A binder for this site on a bacterial DUF4242 domain-containing protein has to cover nonpolar surface while accommodating the charged and polar groups around it. A target helix presents alanine and isoleucine among glutamate, lysine and glutamine side chains, and the neighbouring loops add further hydrophobic residues and exposed backbone.

The target sequence is: MPKFLIEREIPGAGNLSTQELQAISQKSCSVLQSMGPQIQWVQSYVTGDKIYCVYIAPNEETIREHASQGGFPANRVSEIKSMIDPTTAE

The starting design, a helical minibinder of 64 residues, is: SSESLKELMAFYAKNDSDYIYPLIQVLRERAKKNGKKVSELTPEEIQEAIEEFDRMMEEAMKQQ

Predicted structure:
């Protein structure tokens, strides 16, 4: 199943408290539960004004529907074709 | 329904160039009402804020 990287412009994201991040996460999980098991949240990386999310889903339309239901921006959605790290150089 | 949420988001976006994701705005307003910082909210208070956000979304959909 394809994996996607979603870029979300959220001004001030890097200053969100643990509780604010918890609430965002709980809302995301609520939407995922309503959409069913074909969309899965893997991980997110929170930066100063942007959150980068990694999801497994059948297509970009499913990713954008999750964003729409949760009120999350989805400024750019890219399919992840491969992953590399230092072991790839070996 | 997903279009109604987008309209609510667009409304909040027009109020400030640094607008905050609306659930966060709900959390901050509820914390302020209770004389707390958001970092002091309990898990129950966070859940109550999420439920209020959900009701706001439902109401926005009815007003289309």

All structures and outcomes described here are computed, and none has been confirmed by experiment. Target residues are labelled as such, and all others belong to the binder.

The first step is K6E+Y21M+M57Q. Y21, in helix 2, rests against target I24, G71 and F72 and hydrogen-bonds to the backbone of target G70, while M57 grazes target Q69 and K6 makes no lasting contact. Next to the starting design, the variant is predicted to bind about equally well, and it is not kept. The binder shifts: M21 only brushes target P11, but Q57 hydrogen-bonds to target K27, and D18 and Y19 engage target P73 and G71, respectively. These gains may offset the lost tyrosine contacts.

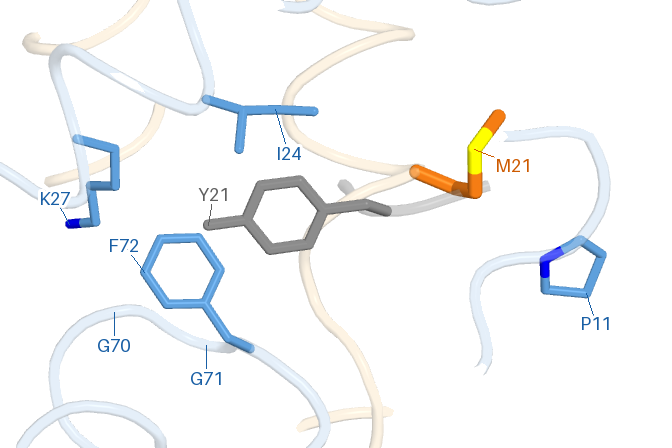
Y21M with target I24, G70, G71 and F72, showing the old side chain in gray, the new one in orange and target residues in blue. Dashes in these pictures mark polar contacts in a single prediction; the text goes by what most predictions agree on, which may be fewer bonds.

In K6Q+L27F+S39T, the main interface residue replaced is L27, which lies against target E20 and A23; S39 only skims target Q19. The predicted effect on binding, judged against the starting design, is a reduction. No reliable bound arrangement emerges, so crowding by the phenyl ring is only a conjecture.

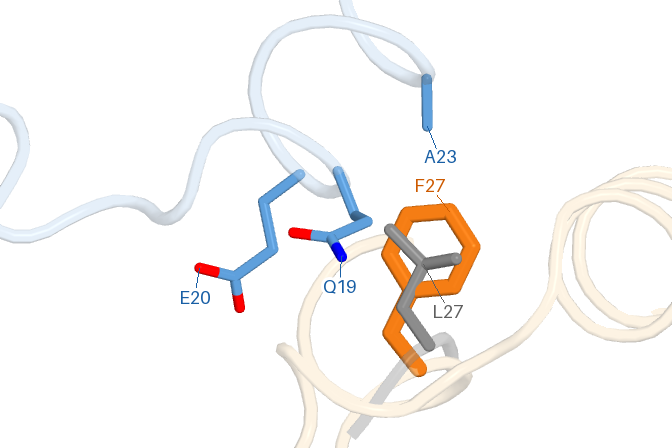
L27F with target Q19, E20 and A23.

Y21F+L27A+R28M removes the tyrosine hydroxyl, shortens the same leucine and replaces the arginine that forms a salt bridge with target E20. The variant is expected to bind less strongly than the starting design. Its placement is uncertain, though giving up polar interactions and nonpolar surface together is a plausible cause.

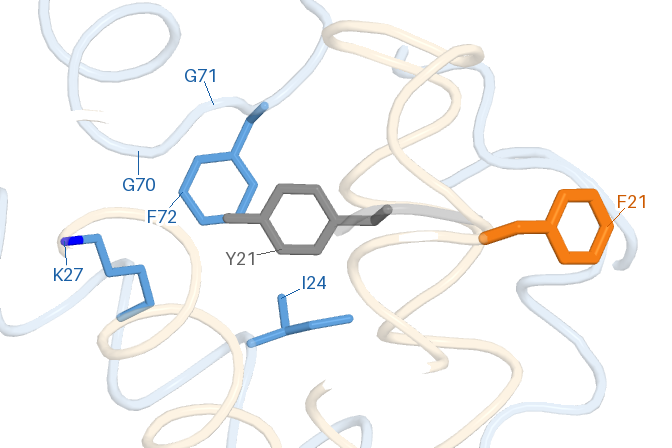
Y21F laid onto the earlier design's pose, with target I24, G70, G71 and F72.

D18N+L23M+S39E changes L23, in helix 2 against target A23, and two loop residues that lightly touch target P11 and Q19. Next to the starting design, this variant is predicted to bind far better, and it becomes the best design so far. M23 spans target A23, I24 and K27, N18 meets target P73, and E39 stays peripheral. As the binder shifts, Y19 forms a backbone-to-backbone hydrogen bond with target G71, I20 reaches target I24, and Y21 loses most of its original contacts. Flexible methionine probably suits the nonpolar helix face, although its contribution is not isolated.

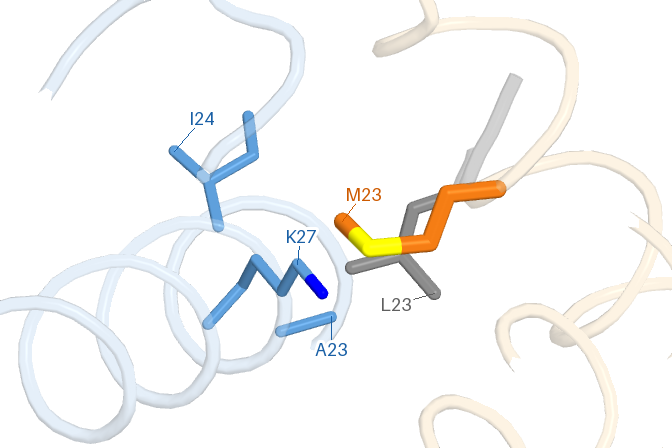
L23M with target A23, I24 and K27.

S17A+M23E+I24H replaces that methionine, the adjacent I24, which contacts target E20, and S17, at the fringe of target G71 and F72. The computed effect, judged against the best design so far, is a large reduction in binding. The complex cannot be placed with confidence, but burying charged or polar groups where hydrophobic ones sat is likely to be costly.

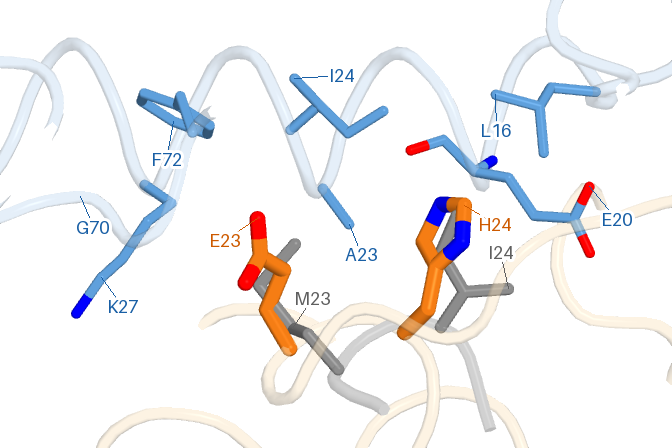
M23E+I24H laid onto the earlier design's pose, with target E20, A23, I24 and K27.

I46V+I50V trims two side chains in helix 3. Both isoleucines contact target A23 and Q26, and I46 also meets target Q19 and Q22. The variant is predicted to bind more strongly than the best design so far and is carried forward. V46 retains its partners, V50 sits against target A23 and K27, and Q47 now hydrogen-bonds to target Q26 through its backbone. Smaller side chains may let the helices fit more closely.

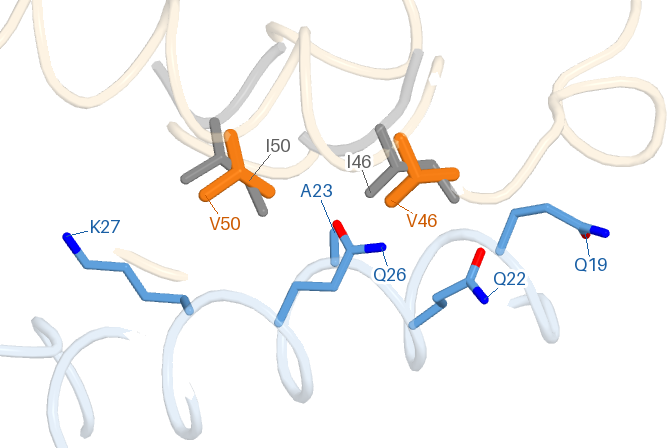
I46V+I50V with target Q19, Q22, A23, Q26 and K27.

The next step is Y21E+M23L+E39D. By now Y21 lies against target I10 and L16 and bonds to the backbone of target P11, M23 still spans the target helix, and E39 engages target S17 and Q19. Next to the best design so far, the variant binds worse in the prediction. E21 has no stable partner, L23 falls short of target K27, and D39 leaves target S17. Any of these losses could contribute.

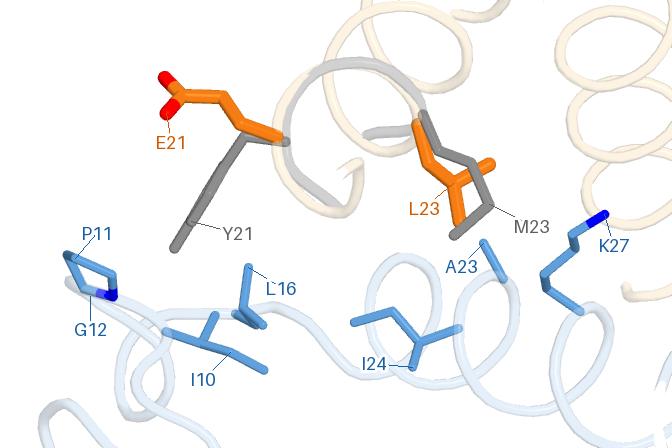
M23L+Y21E with target I10, P11, L16, A23, I24 and K27.

D16S+Y19L+Q63N alters three loop residues, of which only Y19 contacts the target, at G71. The predicted effect on binding is an improvement, and all three substitutions are retained. L19 preserves both the packing and the backbone bond, so neither requires an aromatic ring, while Y21 leaves target I10, P11 and L16. The contacts do not explain the gain.

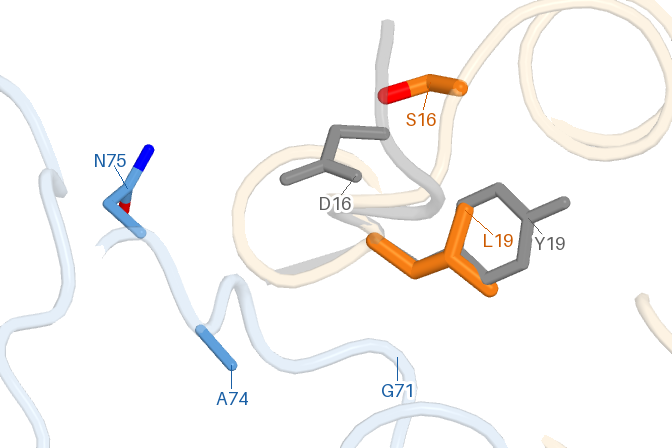
Y19L+D16S with target G71, A74 and N75.

I24H+Q47Y+V50Y introduces rings where I24 meets target E20, Q47 meets target Q26, and V50 meets target A23 and K27. This variant is expected to bind far less strongly than the best design so far. There is no dependable model of its contacts, but the closely fitted helices probably leave little room for such bulk.

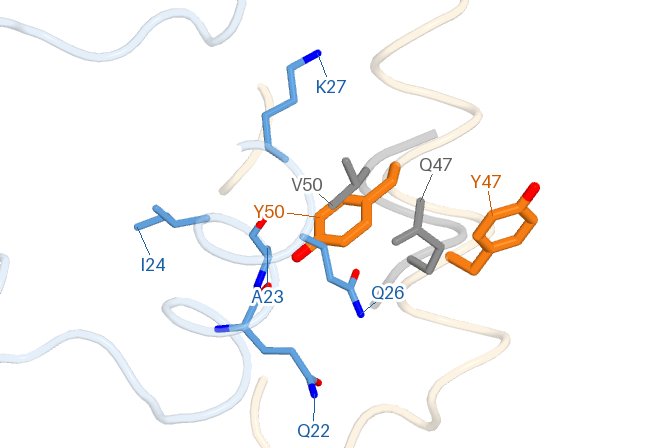
V50Y+Q47Y laid onto the earlier design's pose, with target A23, Q26 and K27.

S16F+V46I enlarges a loop residue with no steady partner and restores isoleucine opposite target Q19, Q22, A23 and Q26. Compared with the best design so far, the variant is predicted to bind worse. F16 remains unengaged, I46 touches the same residues, and Y21 regains its loop contacts, but E39 parts from target S17 and Q19. The extra carbon at position 46 may disturb the fit nearby.

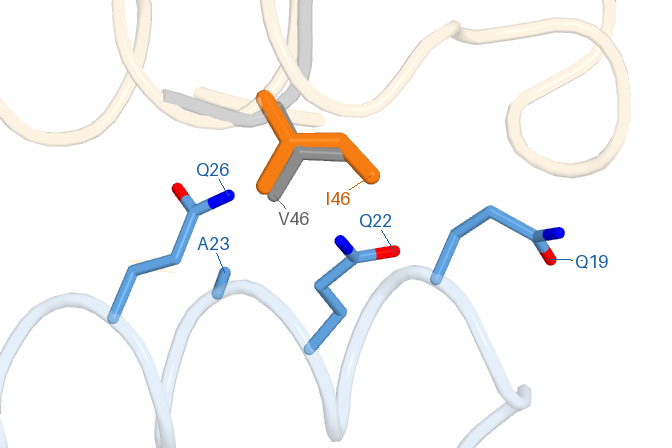
V46I with target Q19, Q22, A23 and Q26.

M23F+V46T changes two residues that both cover target A23, making one aromatic and the other polar. The modelled effect on binding is a reduction. F23 lacks the methionine's contact with target K27, and T46 hydrogen-bonds to target Q26 but packs only against target A23. Gains elsewhere, including a bond from N18 to the backbone of target E9, apparently do not repay the lost packing.

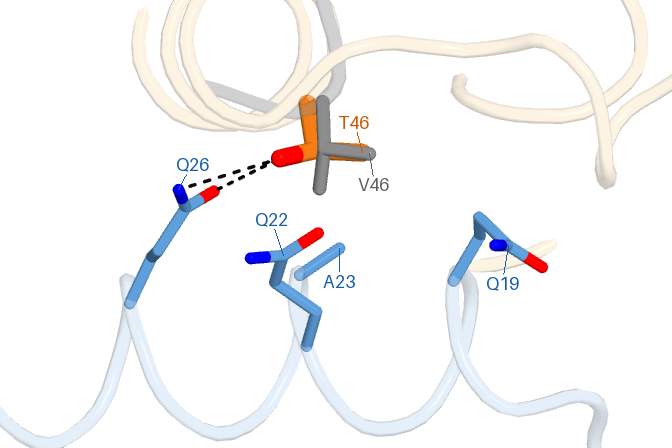
V46T with target Q19, Q22, A23 and Q26.

L19R+D54R places arginines at the contact with target G71 and at the helix 3 aspartate that pairs with target K27. The variant is predicted to bind far less strongly than the best design so far. R19 keeps the leucine's interactions, whereas R54 scarcely reaches target K27. Exchanging a salt bridge for neighbouring positive charges is the likelier cause.

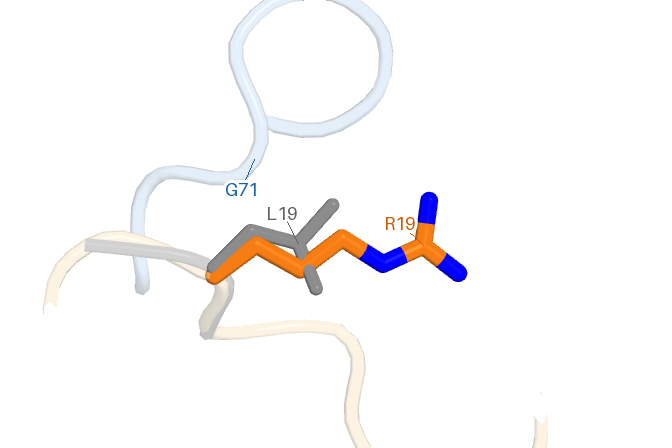
L19R with target G71.

In I20V+R28K+E39A, the original I20 nestles among target I10, I24 and F72, R28 pairs with target E20, and E39 contacts target S17 and Q19. Next to the best design so far, the variant is expected to bind about equally well, and it is not adopted. V20 keeps the same partners and A39 keeps the backbone bond to target Q19, while K28 only grazes target E20. The salt bridge seems dispensable here, perhaps because a positive charge remains nearby.

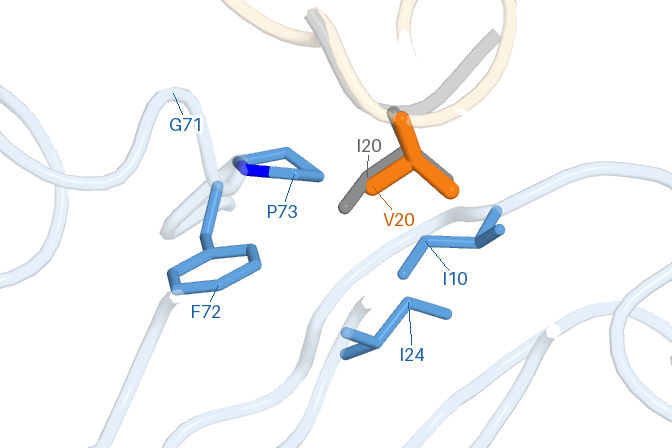
I20V with target I10, I24 and F72.

L19F+I20M+V46Q alters the residues facing target G71, the hydrophobic cluster around target F72, and the patch around target A23. The computed effect is a large reduction in binding. F19 and M20 retain their contacts, but Q46 trades its packing for a hydrogen bond to target Q22. M23 also loses target A23, and P43 loses target Q22 and Q26, suggesting that the longer, polar glutamine disrupts the fit between helices.

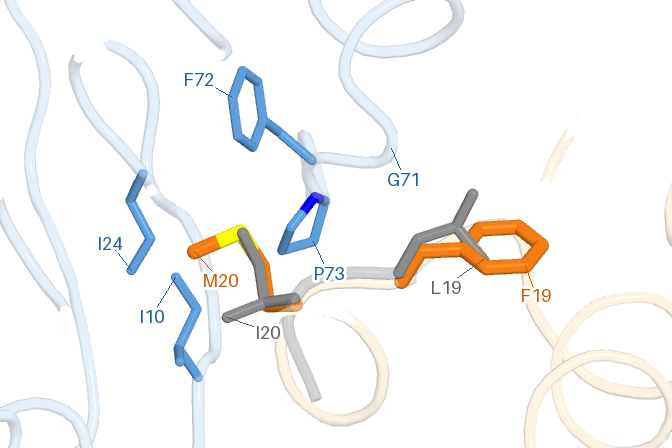
I20M+L19F with target I10, I24, G71 and F72.

S17Y+R28Y replaces the serine bordering target G71, F72 and P73 and the arginine paired with target E20. The variant is predicted to bind less strongly than the best design so far. Y17 remains marginal, and Y28 touches and hydrogen-bonds to target E20, which V38 no longer contacts. A neutral ring may complement this glutamate less well than a cation does.

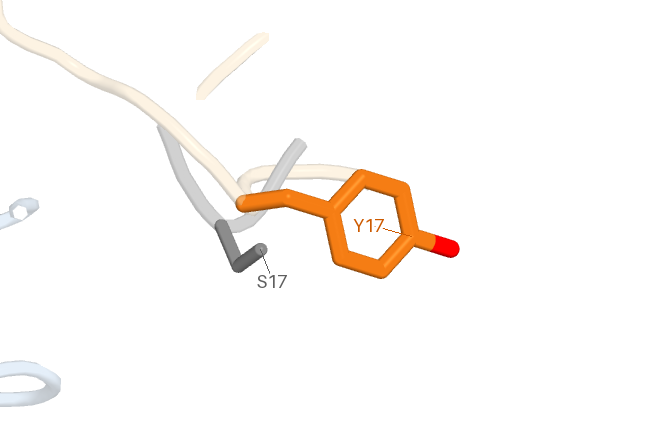
S17Y, with no target residue close enough to be drawn.

F11Y+S17D+L27V changes the same serine, a helix 1 residue without a stable target contact, and L27, which rests on target E20. Next to the best design so far, the variant is predicted to bind better, and it takes over. Y11 stays unengaged, and D17 and V27 make only glancing contacts. However, N18 now bonds to the backbone of target E9 and I24 reaches target L16, so the benefit may be indirect.

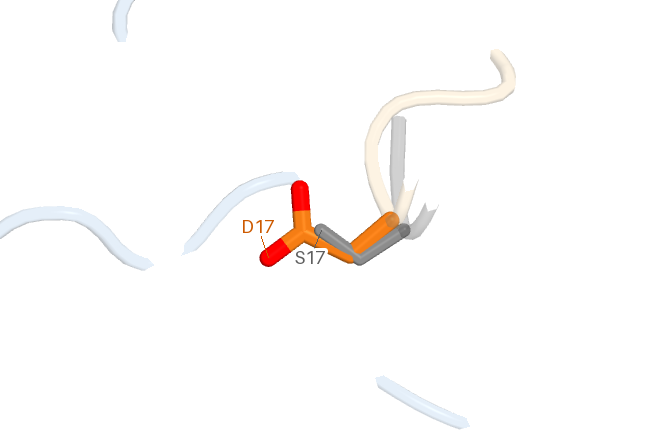
S17D, with no target residue near enough to appear.

D17F+V38R+Q47Y replaces the new aspartate, the loop valine against target E20, and the glutamine against target Q26. The predicted effect on binding is a large reduction. R38 adds a salt bridge to target E20, Y47 keeps its contacts and F17 stays peripheral, while N18 loses its bond to target E9. These changes do not readily account for so large a decline.

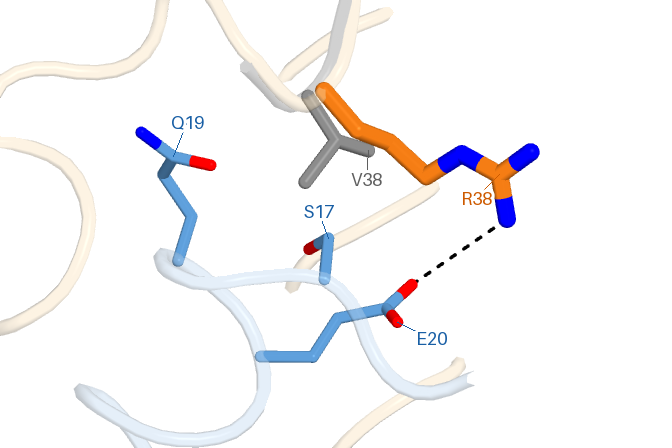
V38R with target S17, Q19 and E20.

Q25A+R30K+M61K concerns positions in helices 2 and 3 that make no persistent target contact. The variant is expected to bind about as strongly as the best design so far and is not kept. The new side chains are likewise unengaged, and a bond gained from Y21 to the backbone of target P11 may balance the one lost between N18 and target E9.

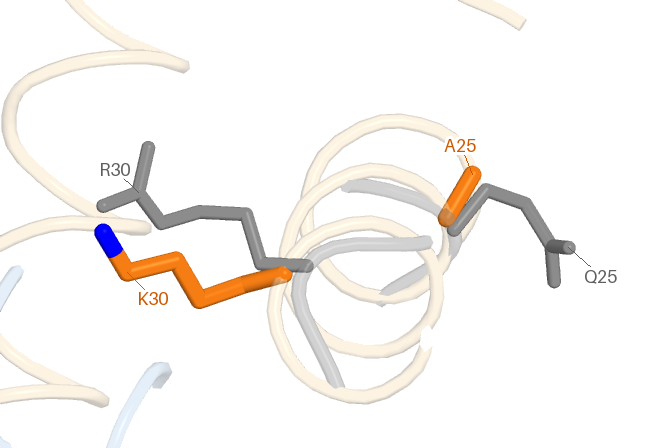
Q25A+R30K, with no target residue close enough to be drawn.

The best design overall therefore combines D18N+L23M+S39E, I46V+I50V, D16S+Y19L+Q63N and F11Y+S17D+L27V. It is predicted to bind far better than the starting design, and its interface is modelled with confidence.

Its sequence is: SSESLKELMAYYAKNSDNLIYPMIQVVRERAKKNGKKVEELTPEEVQEAVEEFDRMMEEAMKNQ

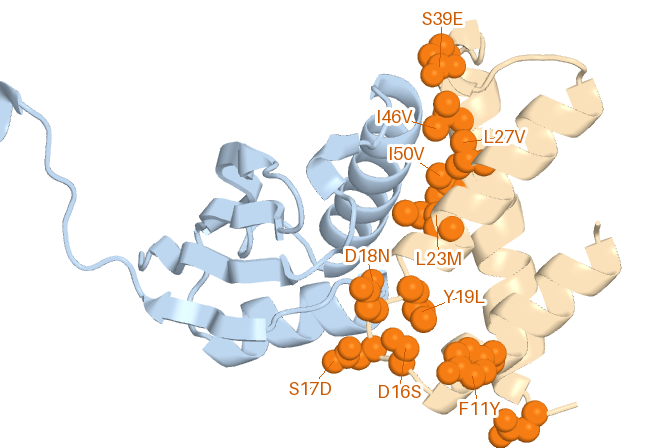
The final complex, with the target in pale blue, the binder in pale orange and side chains that differ from the start as orange spheres.

The predictions favor a closely fitted nonpolar surface over target A23 and I24: flexible methionine at binder position 23, small valines at 46 and 50, and aliphatic residues at 20 and 24 that extend the packing to target I10, L16 and F72. Around this core, they favor an acidic residue at 54 opposite target K27, a positive one at 28 near target E20, and asparagine at 18 against target E9 and P73. The binder's backbone supplies further hydrogen bonds, from position 19 to target G71, from 39 to target Q19, and from 43 and 47 to target Q26.

Because the substitutions come in groups, these preferences remain inferences. With that reservation, the predictions argue against polar or larger residues at 46, charge or an aromatic ring at 23, histidine at 24, bulky rings at 17, 47 and 50, and a positive charge facing target K27. They generally favor preserving the packing between the helices over adding a polar bond at its expense.